# Side-chain changes in a minibinder against glutathione S-transferase

The target was glutathione S-transferase.

Target sequence: MLTLYEFSKSGNCYKIRLLLNQLQLPYVRVEKNILKGETRTPEFLSLNPNGRLPVVQIESGDVLVESNSILFYFAEGTNYLPEDQLGRQQVLQWMFFEQYNLEPNVGSVRFWFMQDKTEDDPEWPNIKKKKEKGYEALHVMEKHLGGVQEKYFVQNRYTIADIALYAYAHVATEGGFELLNFPNIQQWLKNVESQPNYLLISA

Starting binder sequence: RSADDLEREADDAFLRAFRAWLFLREDGGDGRLLRLFARNQGPLRRILRSRRRAGATKFEIFSALYAFFRELAR

The predicted pose of the binder on its target:
């Protein structure tokens, strides 16, 4: 039985639930509250020394960490990861893009607002800078989708690149990002949401 | 502090968080949106309390507050 250690509100954890549900792979959810330090206990650090979520323990007892790497593990040999060398590289490049450009800006601003912080917080100037960088990332995504007229990011097919990008893109408005000027992203969100066994982040 | 005082303080904190969210979303704290926010504390607080009683999440409440705010800004 797969065990998912997660913070259920995290987009990074949602990536795993979405893929596992679409693969129809059963798993058990174990909630860890990041806001109460539950990922910093000696017990949790023995699972993941980096103290981060998600963490997946597979039936062998082996432990998988890093959300986009976990997606890659489960997508291997499935329709959610191309088998050709170029397609695999293109999936990986968008997953690195998500990790370095999208999540640190769009995801972190969303998480900041989860904590009920206001412009009085000393991080407010950094949050404004992350808004700018978040829009830069969204513009790169928008241009790609528009330039190739694809329904999805890689080879016009639904892959883990879409799952990784979707996880924070679809909740970007929770961080105060406006999506009105991103019609290709808006259509792409609908395309992802139309996939069989789609799961809401709140589920 | 009384229970009423604590509830009022919690409501005020929530609305300040919404204001920061609105400010970020509308690209600035310039006059019109901030004046509409300041003038409409009663209705905003009423929407907040109504949606909270209905079990809405924080961001569902933000969405409801934003929808009301967009109507005012028309």
């Amino acid at each position: 039985m797969l065990t998912l250690y997660e913070f259920s509100k995290s987009g990074n954890c949602y990536k795993i639930r979405l893929l596992l549900n679409q693969l129809q792979l059963p798993y058990v959810r174990v909630e860890k509250n990041i806001l109460k330090g539950e990922t910093r206990t000696p017990e949790f650090l023995s699972l993941n020394p980096n103290g981060r979520l998600p963490v997946v323990q597979i039936e062998s007892g082996d432990v998988l960490v890093e959300s986009n790497s976990i997606l890659f593990y489960f997508a291997e040999g499935t329709n959610y990861l191309p088998e050709d060398q170029l397609g695999r590289q293109q999936v990986l490049q968008w997953m690195f893009f998500e990790q370095y450009n999208l999540e640190p800006n769009v995801g972190s601003v969303r998480f900041w607002f989860m904590q009920d912080k206001t412009e009085d917080d000393p991080e407010w100037p950094n949050i404004k800078k992350k808004k700018e960088k978040g829009y830069e990332a969204l513009h790169v995504m928008e241009k790609h989708l528009g330039g190739v007229q694809e329904k999805y990011f890689v080879q016009n097919r639904y892959t883990i690149a879409d799952i990784a990008l979707y996880a924070y893109a679809h909740v970007a408005t929770e961080g105060g990002f406006e999506l009105l000027n991103f019609p290709n992203i808006q259509q792409w969100l609908k395309n992802v949401e139309s996939q069989p066994n789609y799961l809401l982040i709140s589920a | 502090r009384s229970a009423d005082d604590l509830e009022r303080e919690a409501d005020d904190a929530f609305l300040r968080a919404f204001r920061a969210w609105l400010f970020l979303r509308e690209d600035g704290g310039d006059g019109r949106l901030l004046r509409l926010f300041a003038r409409n504390q009663g209705p905003l607080r009423r929407i907040l309390r109504s949606r909270r009683r209905a079990g809405a999440t924080k961001f569902e409440i933000f969405s409801a507050l934003y929808a009301f705010f967009r109507e005012l800004a028309r």

All structures and outcomes described here were computed, and none was confirmed by experiment.

## The middle of helix 1

The first candidate, Ala20→Gln + Lys58→Met, was computed to be unfavorable against the starting binder, which served as the initial reference. Ala20, in binder helix 1, had rested against target Thr118 and Trp124, while Lys58, in helix 4, formed a salt bridge with target Asp116 and a hydrogen bond to the Phe113 backbone. The candidate could not be placed reliably on the target. Crowding at position 20 or the lost charge at 58 could be responsible.

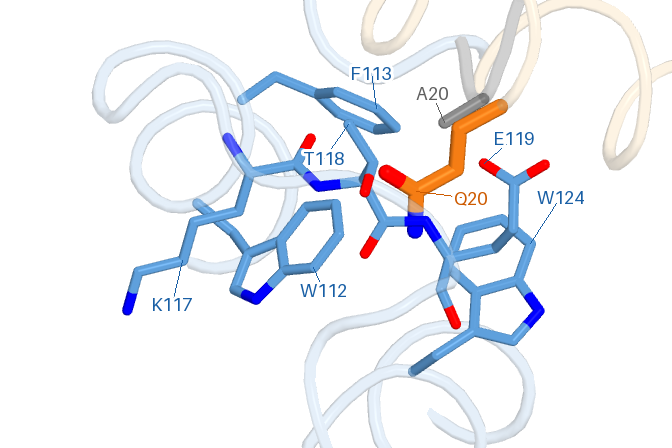
Ala20→Gln overlaid on the reference pose, with the old side chain gray, the new one orange, and target residues including Thr118 and Trp124 blue. Only one of the repeated predictions is pictured each time, with dashes for its possible hydrogen bonds; the description keeps to bonds found in a majority of the models.

Trp21→Tyr also came out as unfavorable. The tryptophan had lain against target Phe113 and Gly176 and hydrogen-bonded to the backbone of Thr173 and Glu174. Tyrosine gave no dependable pose, suggesting that a different aromatic ring cannot supply the indole's shape and hydrogen-bond geometry.

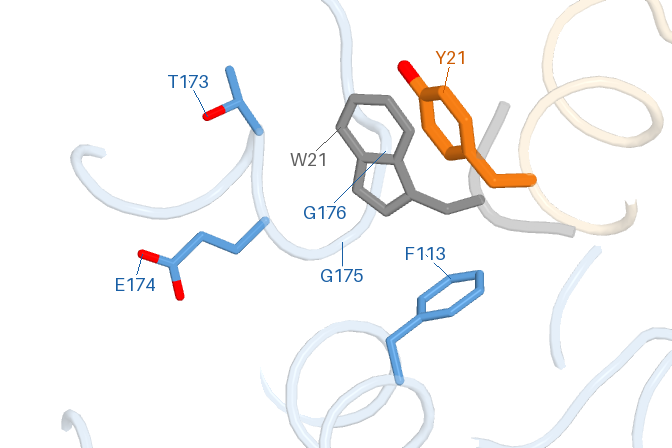
Trp21→Tyr overlaid on the reference pose near target Phe113, Thr173 and Glu174.

The computed effect of Leu24→Val was unfavorable. Leucine had reached target Phe113, Trp124, Lys128 and Lys131, with its backbone hydrogen-bonded to Lys131. Valine left the placement uncertain, probably because it is shorter and, being beta-branched, less comfortable in a helix.

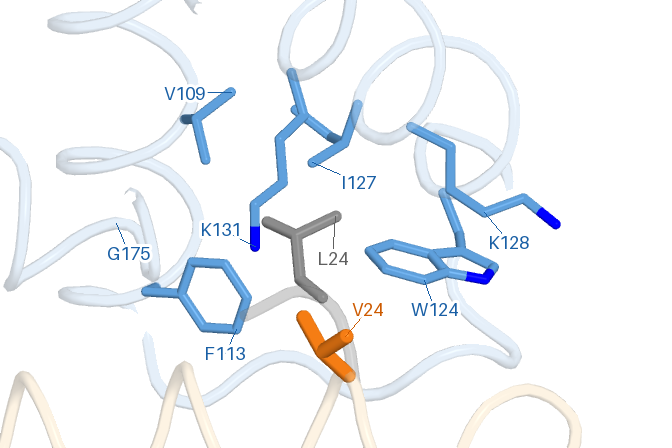
Leu24→Val among target Phe113, Trp124, Lys128 and Lys131.

Together, Trp21→Tyr + Arg25→Gly were computed to be unfavorable. Binder Arg25 had touched target Gly176, hydrogen-bonded to the Phe177 backbone and paired with Glu178. Glycine has no side chain for such work, and no convincing complex emerged. Since the tyrosine was already unfavorable alone, glycine's share was unclear.

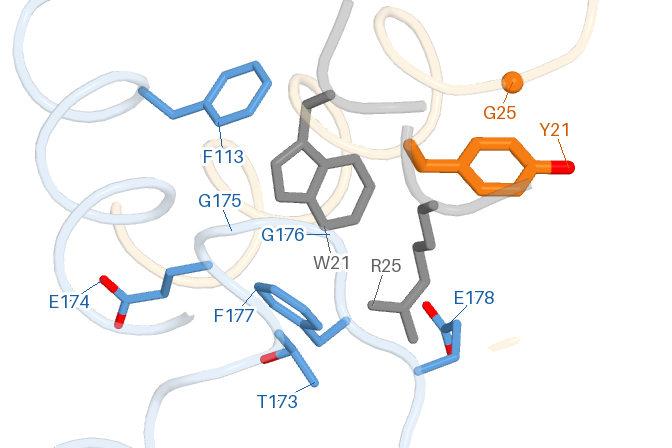
Trp21→Tyr + Arg25→Gly beside target Phe113 and Thr173 through Glu178.

Trp21→Leu was likewise predicted to be unfavorable, with no settled pose. Leucine is hydrophobic, but it offers target Phe113 less surface and has no side-chain donor for the nearby backbone. As with tyrosine, the likely loss was the indole's particular fit.

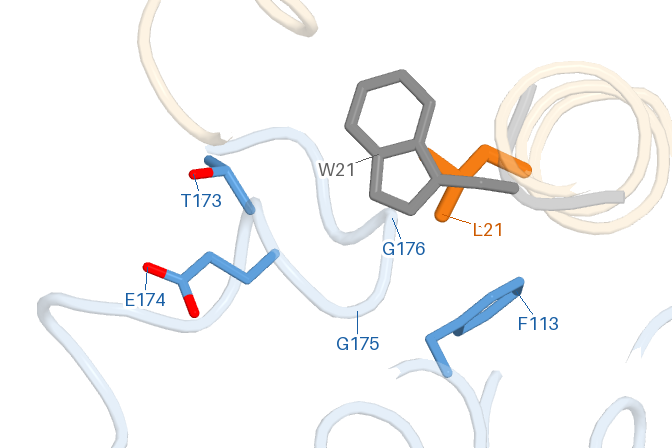
Trp21→Leu near target Phe113, Glu174 and Gly176.

## The helix 1 and helix 4 face

Trp21→Arg + Phe59→Arg was computed to be unfavorable. Phe59, in binder helix 4, had leaned on target Phe113, Met114 and Glu174, so both replaced rings had been in contact with Phe113. Flexible, charged side chains plausibly suit that nonpolar surface poorly, though the pose was too uncertain to show it.

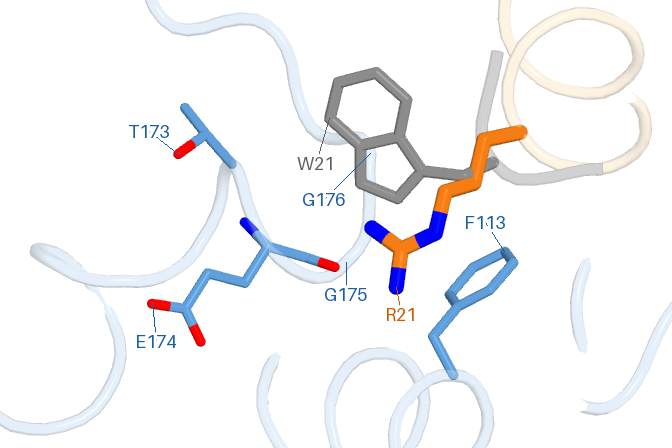
Trp21→Arg overlaid on the reference pose near target Phe113 and Glu174.

Ala13→Ser + Phe23→Arg, both in helix 1, was computed to be favorable and became the reference. Phe23 had touched only target Trp124. Arginine kept that contact and also lay against Glu119, forming a salt bridge. Its long stem and charged tip seem suited to an aromatic ring beside an acid. Position 13 made no consistent contact before or after, but the two changes were not tested separately.

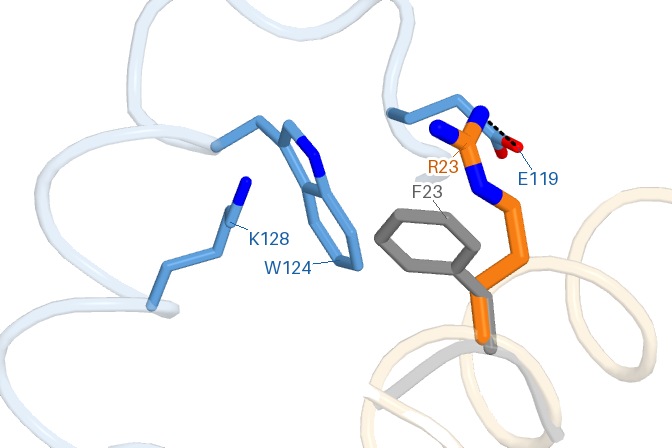
Phe23→Arg with target Glu119, Trp124 and Lys128.

For Phe59→Asn, the prediction was strongly unfavorable. A small polar amide replaced the ring that had met target Phe113, Met114 and Glu174, and the binder no longer docked convincingly. This single change suggests that helix 4 needs nonpolar bulk here.

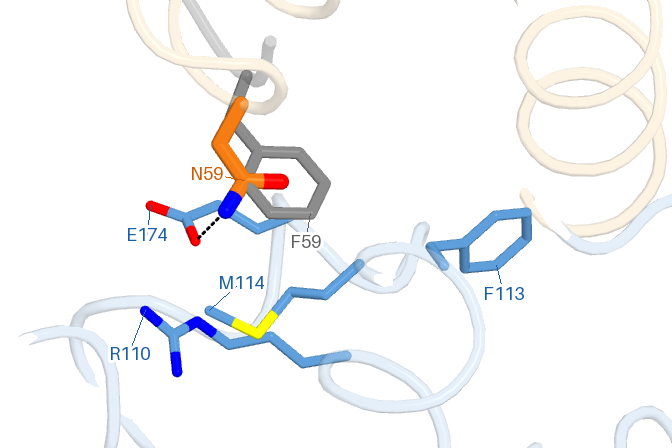
Phe59→Asn near target Phe113, Met114 and Glu174.

## Around the target's Asp116 loop and Lys131

Arg16→Gln + Asp27→Tyr was computed to be about neutral, and the reference stood. Position 16, in helix 1, only grazed target Thr118 with either side chain. Asp27, in a binder loop, had formed a salt bridge with target Lys131, whereas tyrosine found no steady partner. Binder Leu24 also lost contact with target Ile127. The contacts do not explain why these losses cost so little.

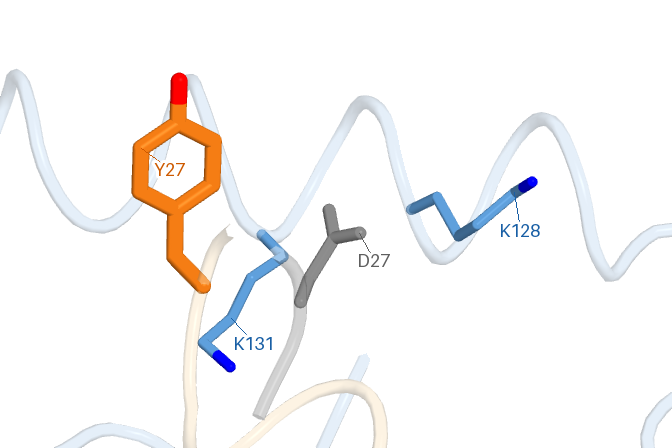
Asp27→Tyr near target Lys128 and Lys131.

Ala20→Arg + Lys58→Phe came out as strongly unfavorable, without a trustworthy pose. Arginine added length where alanine had sat close to target Thr118 and Trp124, and phenylalanine could not reproduce lysine's bonds to target Asp116 and the Phe113 backbone. As in the first candidate, either change could account for the result.

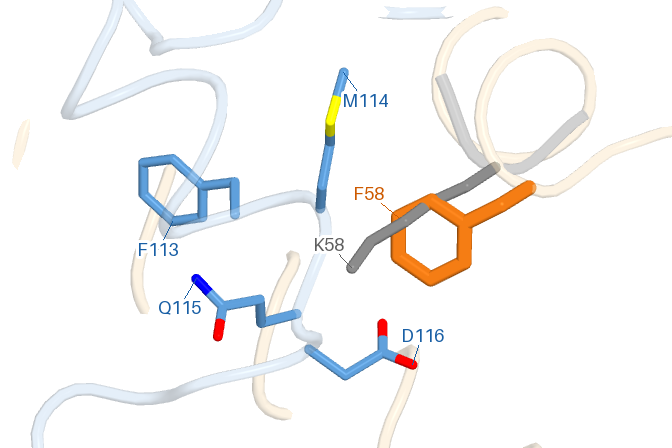
Lys58→Phe overlaid on the reference pose beside target Phe113 through Asp116.

Ala17→Asn, in helix 1, was computed to be strongly favorable and was carried forward with Ser13 and Arg23. In the reference, alanine had merely brushed target Phe113, Lys117 and Thr118. Asparagine settled against Asp116 and hydrogen-bonded to the Lys117 backbone. Nearby, binder Ala20 gained contact with target Trp112, while binder Leu24 lost target Ile127. Loops often leave backbone groups unpaired, and a short amide that reaches one probably explains the gain.

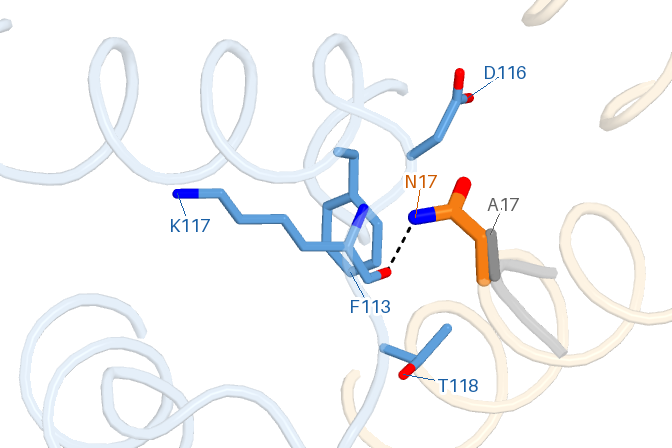
Ala17→Asn beside target Phe113, Asp116, Lys117 and Thr118.

## The edge near target Glu178

The pair Arg25→Gln + Asp27→Asn was predicted to be unfavorable. Glutamine stayed against target Gly176 and hydrogen-bonded to its backbone instead of Phe177's, but the salt bridges to Glu178 and Lys131 both disappeared. Binder Trp21 also lost its hydrogen bond to target Thr173. Because Asp27 had been replaced earlier at little apparent cost, position 25 and the disturbance at Trp21 were the likelier causes.

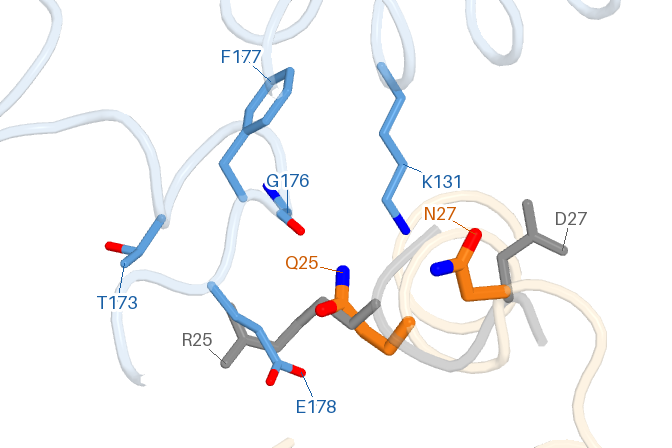
Arg25→Gln + Asp27→Asn with target Lys131, Gly176, Phe177 and Glu178.

The pair Arg25→Lys + Phe69→Leu was predicted to be favorable, and both changes entered the reference. Lysine kept the salt bridge to target Glu178 while giving up arginine's contacts with Gly176 and Phe177. Binder Leu24 regained target Ile127, and binder Ala20 lost a contact with target Phe113. Position 69, in helix 4, had no stable target contact with either residue. These contacts do not clearly explain the gain, and neither change can be credited alone.

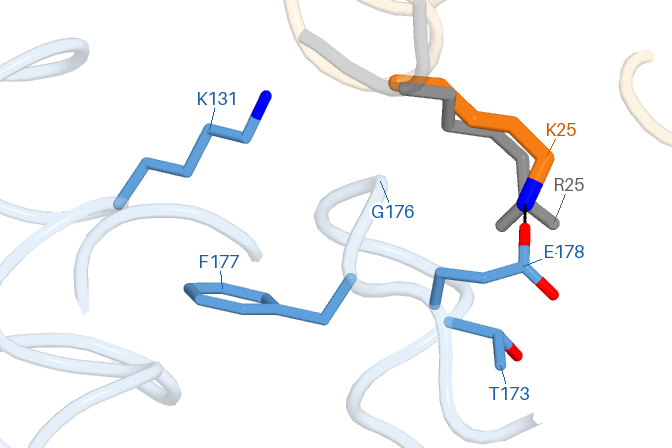
Arg25→Lys near target Gly176, Phe177 and Glu178.

## The Phe113 and Trp124 patch and its borders

A strongly unfavorable effect was computed for Asn17→Tyr + Leu24→Ile. Asn17 had fitted against the target's Asp116 and Lys117, and Leu24 among its Phe113, Trp124, Ile127, Lys128 and Lys131. No reliable pose remained to inspect. Tyrosine may be too large for the loop, and isoleucine shares valine's beta-branching, so either could have contributed.

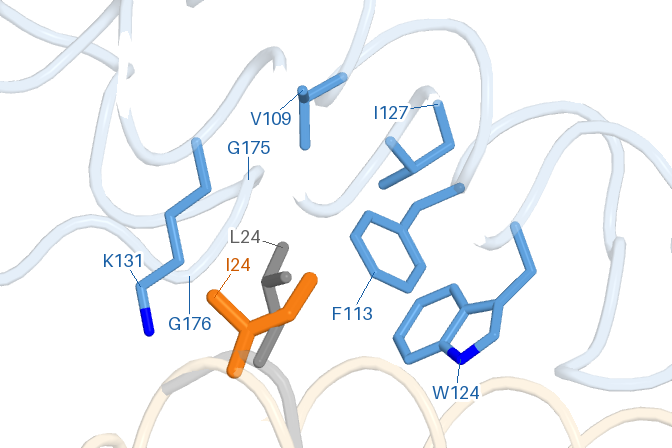
Leu24→Ile overlaid on the reference pose among target Phe113, Trp124, Ile127 and Lys131.

Ala20→Trp + Phe59→Glu was also computed to be strongly unfavorable, leaving the complex poorly defined. Ala20 had been tucked against target Trp112 and Trp124, where there was probably no room for an indole. Phe59 had rested on target Glu174, so glutamate would both remove the ring and bring like charges together.

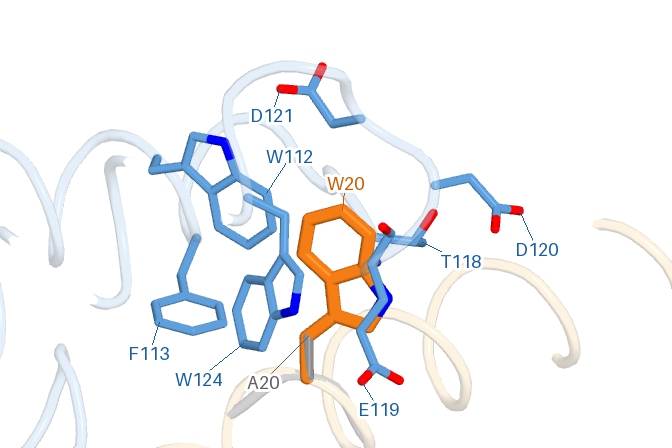
Ala20→Trp overlaid on the reference pose near target Trp112, Phe113 and Trp124.

Ser13→Asn + Lys25→Thr made essentially no computed difference and was not kept. Serine had only skimmed target Thr118, whereas asparagine hydrogen-bonded to the Asp116 backbone. Threonine lost the salt bridge to target Glu178 and made only glancing contacts. Binder Ala20 gained target Phe113 and Glu119, while binder Arg23 and Leu24 lost target Trp124 and Ile127, respectively. Gains and losses may have cancelled.

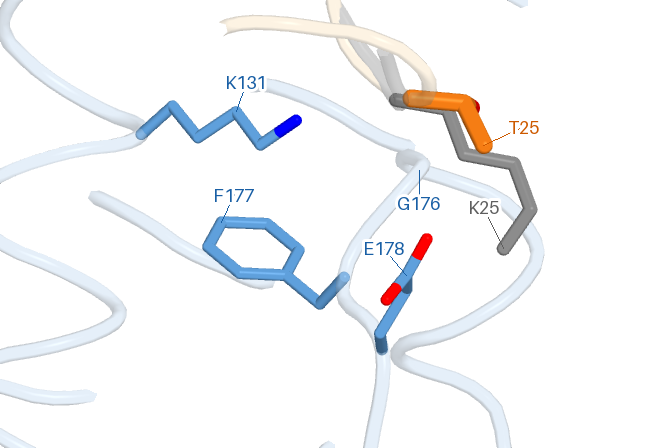
Lys25→Thr near target Lys131, Gly176 and Glu178.

## The whole interface

The best design carried Ala13→Ser + Ala17→Asn + Phe23→Arg + Arg25→Lys + Phe69→Leu. It was computed to be far more favorable than the start, with a confidently predicted interface.

Final binder sequence: RSADDLEREADDSFLRNFRAWLRLKEDGGDGRLLRLFARNQGPLRRILRSRRRAGATKFEIFSALYAFLRELAR

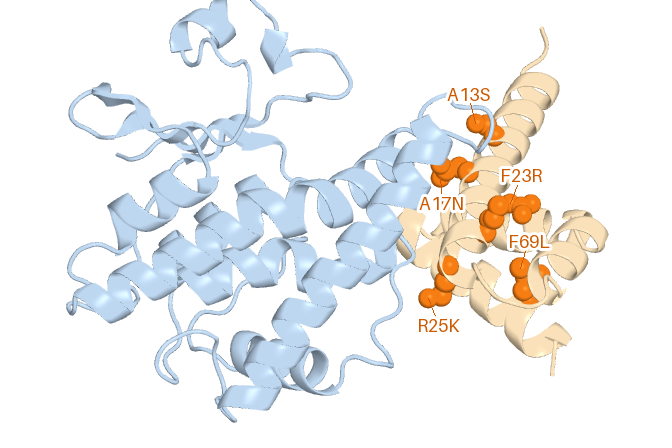
The final complex, with the target pale blue, the binder pale orange and side chains that differ from the start as orange spheres.

The predictions favor a largely nonpolar binder core against target Phe113, Trp124 and their neighbors: a small alanine at 20, tryptophan at 21 for both packing and hydrogen bonds to the backbone, leucine at 24 and phenylalanine at 59. Around it they favor matched polar groups, most clearly asparagine at 17 for the target's Lys117 backbone. Positive side chains at binder positions 23, 25 and 58 faced target Glu119, Glu178 and Asp116, although their support came only from paired changes, and one candidate lost the charge at 25 without a net penalty.

The predictions argue against replacing binder Trp21, putting a beta-branched residue at 24 or making 59 polar. With less certainty, because the changes came in pairs, they also discourage enlarging Ala20, placing a bulky ring at 17 and removing the charge of Lys58.